# Mutating a minibinder against archaeal ribosomal protein uS10

A strand tyrosine with lysines and an arginine for neighbours was the most distinctive residue of this site on archaeal uS10, a protein of the small ribosomal subunit.

Target sequence: MKSYIKIRLEADNPEELQYVIDQIMQVAQAYNMKVVGPVPLPTKELKIVTRRTPCGDGSDTYETWRKRIRKRYITIYGDDKSIRNLLKIKVPPTVYIKIKMGQNKAK

Starting minibinder, 89 residues: SSERKFYLVGQLLTYFVEYVYSRRNGDEEEGRRKFRRRIKEVLKENGFSDEEIRRIIREAEELANFALEQDDEEEAIDEFIDFLFEVLQ

Modelled complex:
């Protein structure tokens, strides 16, 4: 294997996350690239507690909501020309994407 | 086959990542036990000897130590991938 691309995805919307993953897998299959992953990284959970009554009258109830940041790590191997096709995927603005590219002499 | 090797690497990497995070969360003993059990099971199913399995576990635990010294686990993940492809040839 001559080249690699490593992709980290983070999103709170599982449908949009899966949409990006599906595109990556489709391109990888179409250009006969080899894939390690998607490896699920631990989900980050954000907990926010708010008061239901702004006045704070001592008999308050609290609302808890949680935001879960889903994370995936994908490594793809192929020739340089094939890997460039992965740069064409459409990524919604709500999906965080980080890309590293390089060559691996041993693979 | 080559596709099976890439799938196996992904599976082992998932267990490795879970192990690293268990250590960061203070569950080191349970995390190590679970990791060793799961990786041994998968590697035995794929025909690896006990010595090969011990080597893989040793390297994984060393890389986990490295990951704990870093703010980001990505370098340890990348090194484990490289190691796995070397030993799974």
């Amino acid at each position: 294997m001559k080249s690699y691309i490593k992709i980290r995805l983070e999103a709170d919307n599982p449908e949009e996350l899966q949409y990006v993953i599906d595109q990556i897998m489709q391109v990888a299959q179409a250009y006969n690239m080899k894939v390690v992953g998607p490896v699920p990284l631990p989900t980050k959970e954000l907990k926010i507690v708010t008061r239901r009554t702004p006045c704070g009258d001592g008999s308050d109830t609290y609302e808890t909501w949680r935001k879960r940041i889903r994370k995936r790590y994908i490594t793809i191997y192929g020739d340089d020309k094939s890997i460039r096709n992965l740069l064409k995927i459409k990524v919604p603005p709500t999906v965080y994407i980080k890309i590293k590219m390089g060559q691996n002499k041993a693979k | 086959s080559s596709e099976r090797k890439f799938y196996l690497v992904g599976q082992l990497l998932t267990y490795f990542v879970e192990y690293v995070y268990s250590r960061r969360n203070g569950d080191e003993e349970e995390g190590r036990r679970k990791f060793r059990r799961r990786i041994k099971e998968v590697l035995k199913e794929n025909g690896f000897s006990d010595e090969e399995i011990r080597r893989i576990i040793r390297e994984a635990e060393e890389l986990a130590n490295f990951a704990l010294e870093q703010d980001d686990e990505e370098e340890a993940i990348d090194e484990f991938i490289d190691f796995l492809f070397e030993v799974l040839q």

Every structure here was modelled, and every effect on binding came from a calculation on the interface, not from an experiment.

That tyrosine, target Y73, faced binder helix 4, as did target K6, R8, K98 and K100. Binder helix 1 ran from target V36 and Y77 along the target loop containing V39, P40, L41 and P42. Each step mutated the best design so far, called the incumbent, and was judged against it.

Step 1. F6Y and Y21E, both in helix 1, together raised predicted affinity sharply. Binder Y6 still lay against target K34, V36 and Y77, and it traded contact with M1 and V35 for a hydrogen bond to K2. Binder E21 touched target P42 as the tyrosine had, now joined by binder V17 and E73. Neither mutation could be credited alone, and both were carried forward in the new incumbent.

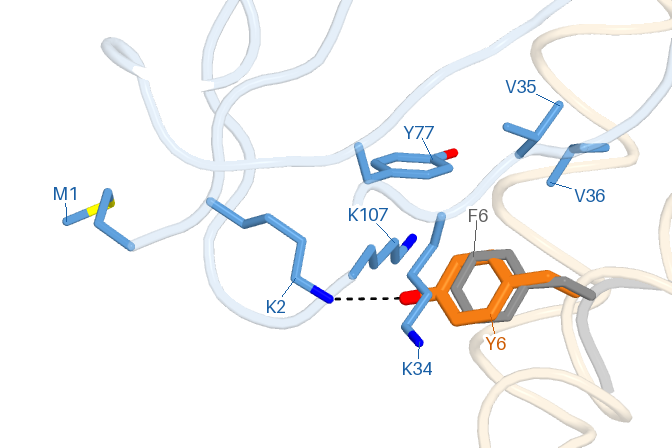
F6Y, with the old side chain in gray, the new one in orange, and target residues including K2, K34, V36 and Y77 in blue. Only one of the repeated predictions is pictured each time, with dashes for its possible hydrogen bonds; the text goes by what most predictions agree on, which may be fewer bonds.

Step 2. T14F, in helix 1, ranked far lower and was discarded. The phenylalanine met target P40 just as the threonine had, but binder V17 left target L41, and the links from binder Y6 to target K2 and binder D72 to target R8 disappeared. A bulky ring against this loop may have shifted the whole binder.

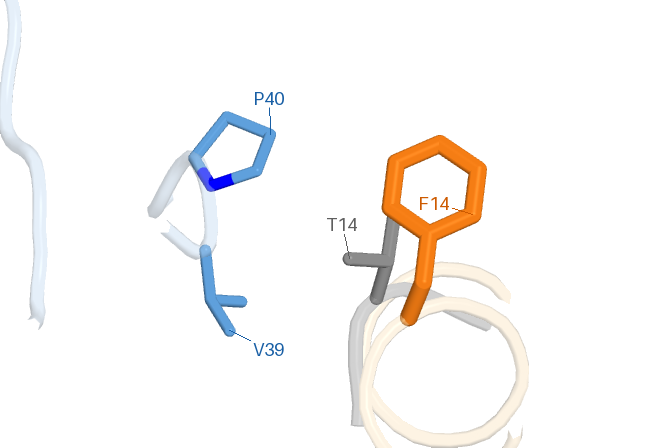
T14F beside target V39 and P40.

Step 3. Y6R in helix 1, combined with D78E in helix 4, was strongly disfavored by the calculation. The variant could not be placed reliably on the target, so its contacts were unknown. Arginine replaced a ring with a positive charge near target K2 and K34, while glutamate lengthened an acid that had paired with target K6 and K100. Either could have done the damage.

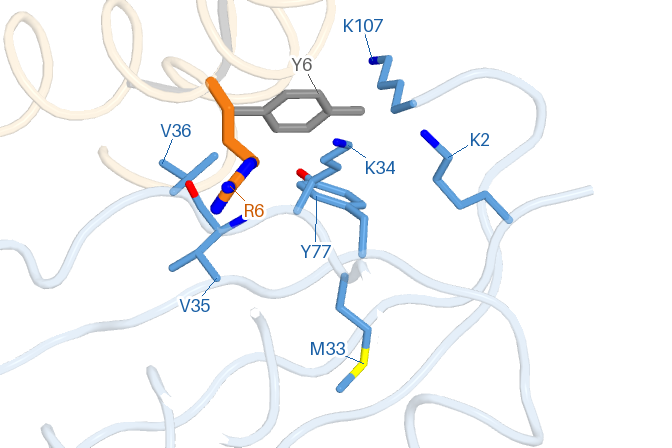
Y6R laid onto the incumbent's pose, near target K2, K34, V36 and Y77.

Step 4. E73L and D82E, both in helix 4, left predicted affinity essentially unchanged and were not kept. Leucine took over the glutamate's contact with target P42, and neither acid at binder position 82 engaged the target consistently. Salt bridges from binder D72 to target R8 and binder E74 to target K98 were lost, suggesting that some charge pairs were dispensable.

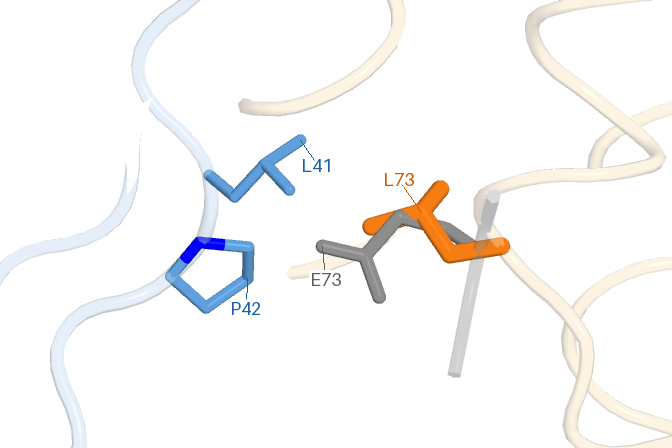
E73L beside target L41 and P42.

Step 5. F85W, in helix 4, was predicted to destabilize the complex greatly. The phenylalanine had rested against target V36, Y77 and K107. Tryptophan stayed on Y77, hydrogen-bonded to it and reached target A106, but gave up V36 and K107. The larger ring probably fitted this patch too poorly for a new hydrogen bond to compensate.

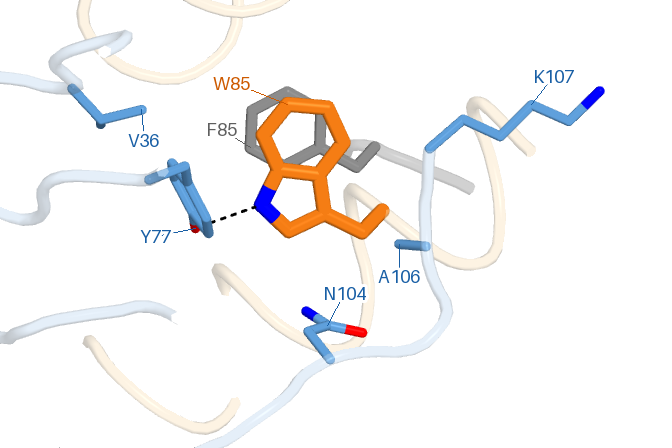
F85W among target V36, Y77, A106 and K107.

Step 6. F85D, at the same position, was predicted to bind far worse than the incumbent. Aspartate lost the ring's packing against target V36, Y77 and K107 and only grazed K2, while binder E74 slipped off target Y73. Taken with the tryptophan result, this suggested that the spot needed a nonpolar side chain of about phenylalanine's size, despite the lysines nearby.

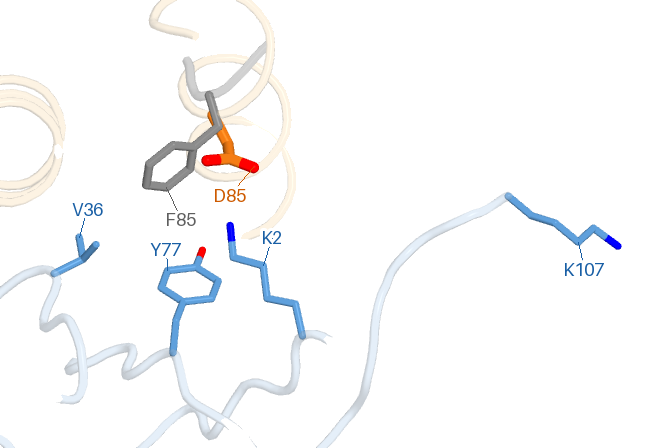
F85D with target K2, V36, Y77 and K107.

Step 7. With D78E alone, in helix 4, predicted affinity fell. The aspartate had nestled against target K6 and Y73, forming salt bridges with K6 and K100 and a hydrogen bond with Y73. Glutamate retained the bonds to Y73 and K100 but lost the packing and the K6 bridge. Since the charge was the same, the extra methylene group was the likely cause.

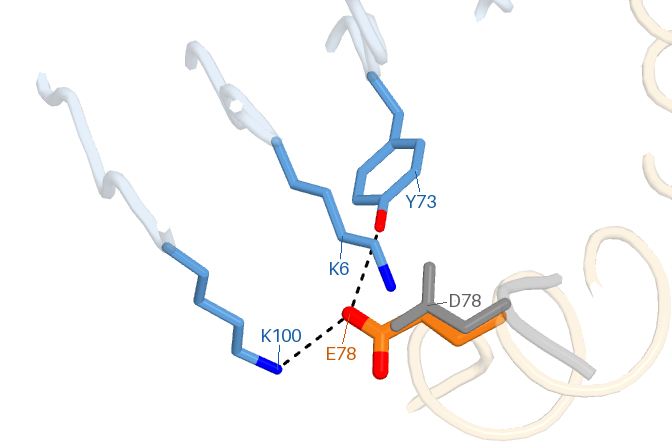
D78E among target K6, Y73 and K100.

Step 8. The calculation strongly disfavored E21F, in helix 1. Both side chains touched target P42, but with the ring present, binder T14 left target P40 and binder Y6 lost its hold on target K2 and V36. As in step 2, an aromatic group facing the target loop seemed to disturb contacts further along the helix.

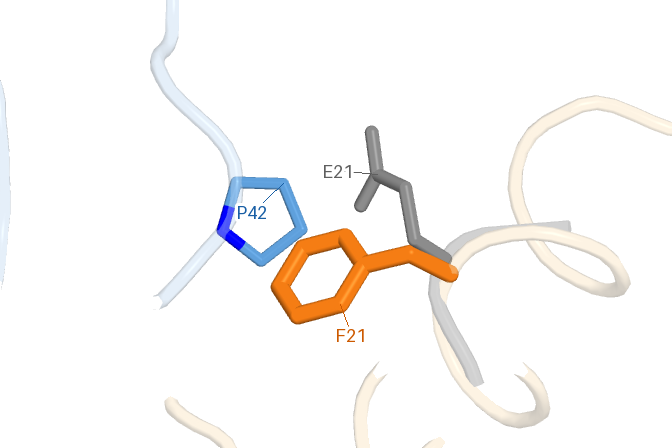
E21F next to target P42.

Step 9. T14V in helix 1 and E74Q in helix 4 together ranked lower. Valine only brushed target P40, where threonine had sat firmly. Glutamine remained against target Y73, but a hydrogen bond to R8 replaced the glutamate's salt bridges with target R8, K98 and K100. Binder D78 also lost its bridge to K100. The missing charge was a plausible cause, although the valine's share could not be separated.

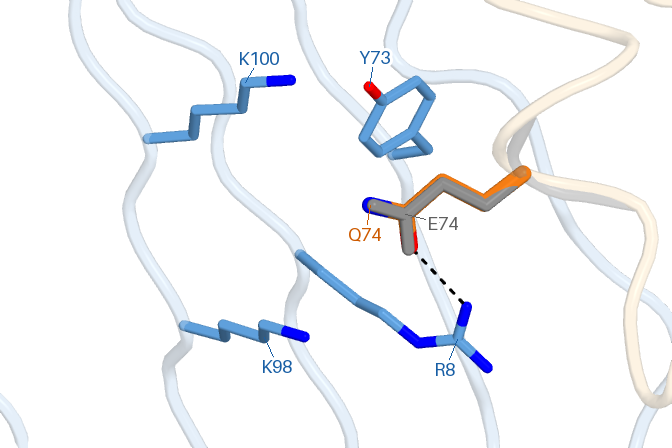
E74Q with target R8, Y73, K98 and K100.

Step 10. Y6F, a reversion in helix 1, and E73D, in helix 4, gave a design predicted to bind worse. Phenylalanine preserved the packing on target K34, V36 and Y77 but had no hydroxyl to offer K2. The shorter acid at binder position 73 scarcely reached target P42. Either loss, or both, may have mattered.

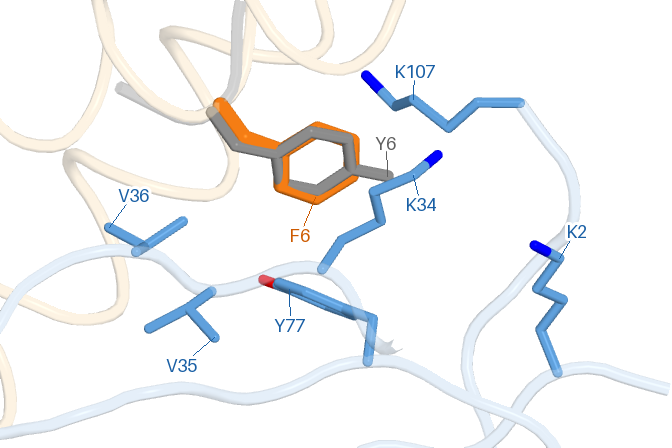
Y6F near target K2, K34, V36 and Y77.

Step 11. S2E, at the start of helix 1, ranked about level with the incumbent and was not adopted. Serine had only skimmed target K34, and glutamate found no lasting partner. The hydrogen bond from binder Y6 to target K2 vanished without evident cost, a reason for caution in blaming other results on that bond alone.

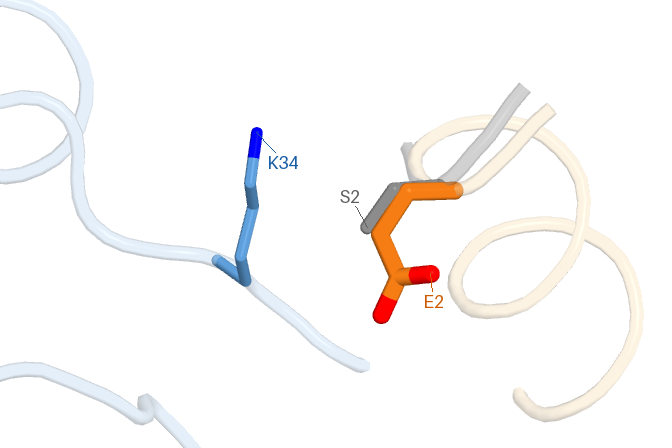
S2E near target K34.

Step 12. V9M, in helix 1, was predicted to destabilize the complex. Methionine touched target V36 as valine had, but binder F85 lost contact with target V36 and K107, and binder Y6 lost its bond to target K2. The longer side chain may have crowded the binder rings that shared this small hydrophobic patch.

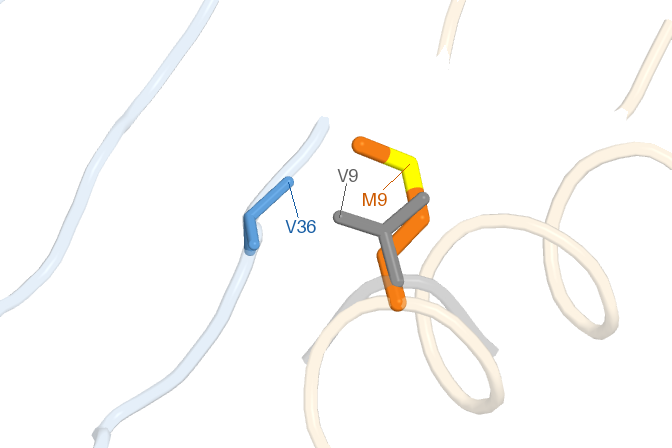
V9M beside target V36.

Step 13. Predicted affinity fell steeply with E74R, in helix 4. Arginine still lay against target Y73, but it put a positive charge close to target R8 and K98, where glutamate had formed salt bridges. Target K100 lost its pairing with both this position and binder D78. Repulsion in place of attraction was the natural explanation, consistent with the milder decline when this residue was neutral in step 9.

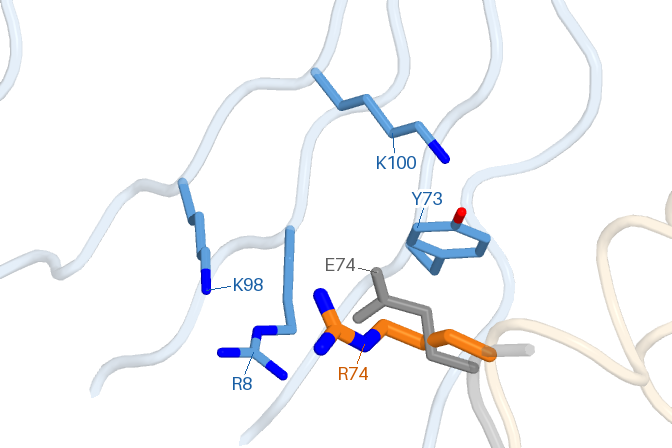
E74R among target R8, Y73, K98 and K100.

Step 14. I81E, in helix 4, was predicted to stabilize the complex and was carried forward in the new incumbent. Isoleucine had made only glancing contact with target K6, T75 and Y77. Glutamate formed a salt bridge with K6, hydrogen-bonded to T75 and Y77, and packed against target V36 and T75. Binder V17 also gained contact with target V39. The carboxylate apparently satisfied polar groups that a hydrocarbon side chain could not.

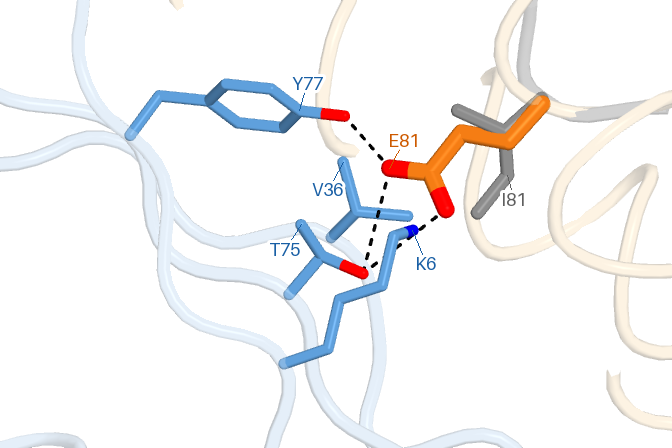
I81E among target K6, V36, T75 and Y77.

Step 15. Y6W and L13W, both in helix 1, ranked far below the new incumbent. No trustworthy arrangement of the complex emerged, so contacts could not explain the result. Binder Y6 had lain against target K34, V36 and Y77, and binder L13 against target V39. Tryptophan may have been too large at either place.

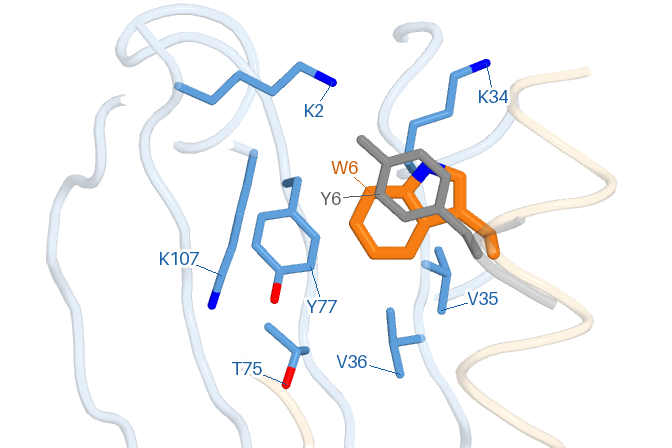
Y6W laid onto the incumbent's pose, near target K2, K34, V36 and Y77.

Step 16. D82N, in helix 4, made no appreciable difference to predicted binding, and the incumbent stayed. Aspartate had lacked a stable partner, and asparagine came only fleetingly near target N104 and K107. In agreement with step 4, this position appeared to lie outside the working interface.

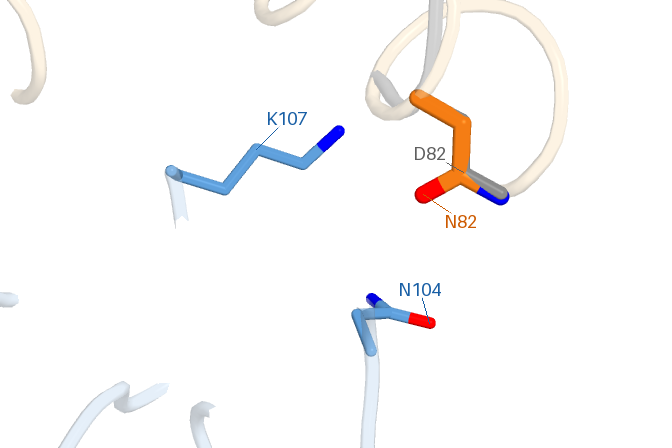
D82N near target N104 and K107.

Step 17. D78K, in helix 4, was predicted to bind much worse. Lysine hardly touched target K6 and lost the aspartate's salt bridges with K6 and K100, along with its hydrogen bond to Y73. Binder D72 also parted from target R8, and binder E74 from target Y73 and K98. A long, positive side chain probably pushed this stretch of the binder away from the basic surface.

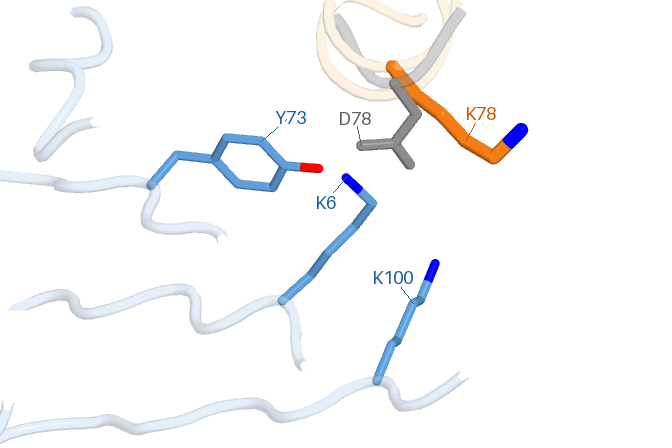
D78K with target K6, Y73 and K100.

The best design overall came from step 14. It carried F6Y, Y21E and I81E, ranked far higher than the starting minibinder, and had a confidently predicted interface.

Final sequence: SSERKYYLVGQLLTYFVEYVESRRNGDEEEGRRKFRRRIKEVLKENGFSDEEIRRIIREAEELANFALEQDDEEEAIDEFEDFLFEVLQ

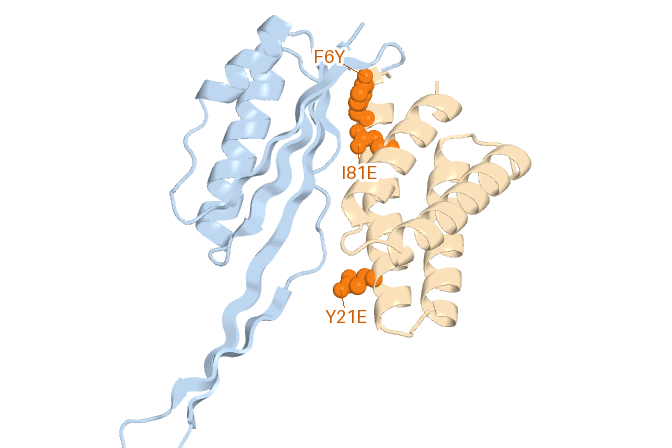
The whole final complex, with the target in pale blue, the binder in pale orange, and the side chains changed by F6Y, Y21E and I81E as orange spheres.

On helix 4, the predictions favored acids facing the target's basic strands. Binder E74 paired with target R8, K98 and K100, binder D78 with target K6, K100 and Y73, and binder E81 with target K6, T75 and Y77. Length counted as well as charge, since position 78 did better with aspartate than with glutamate. Positive side chains at 74 or 78 were strongly disfavored.

Around target V36 and Y77, the predictions favored closely fitted packing, with binder phenylalanine at 85, a compact valine at 9 and tyrosine at 6, although position 6 was never varied alone. Along the target loop from V39 to P42, the preferred design presented binder L13, T14, V17 and E21. Binder positions 2 and 82 were indifferent to the changes tried. The mutations to avoid on these surfaces were mostly those that added bulk: phenylalanine at 14 or 21, methionine at 9, tryptophan at 85, and tryptophans at 6 and 13 together. Replacing the ring at 85 with a small acid was also heavily disfavored.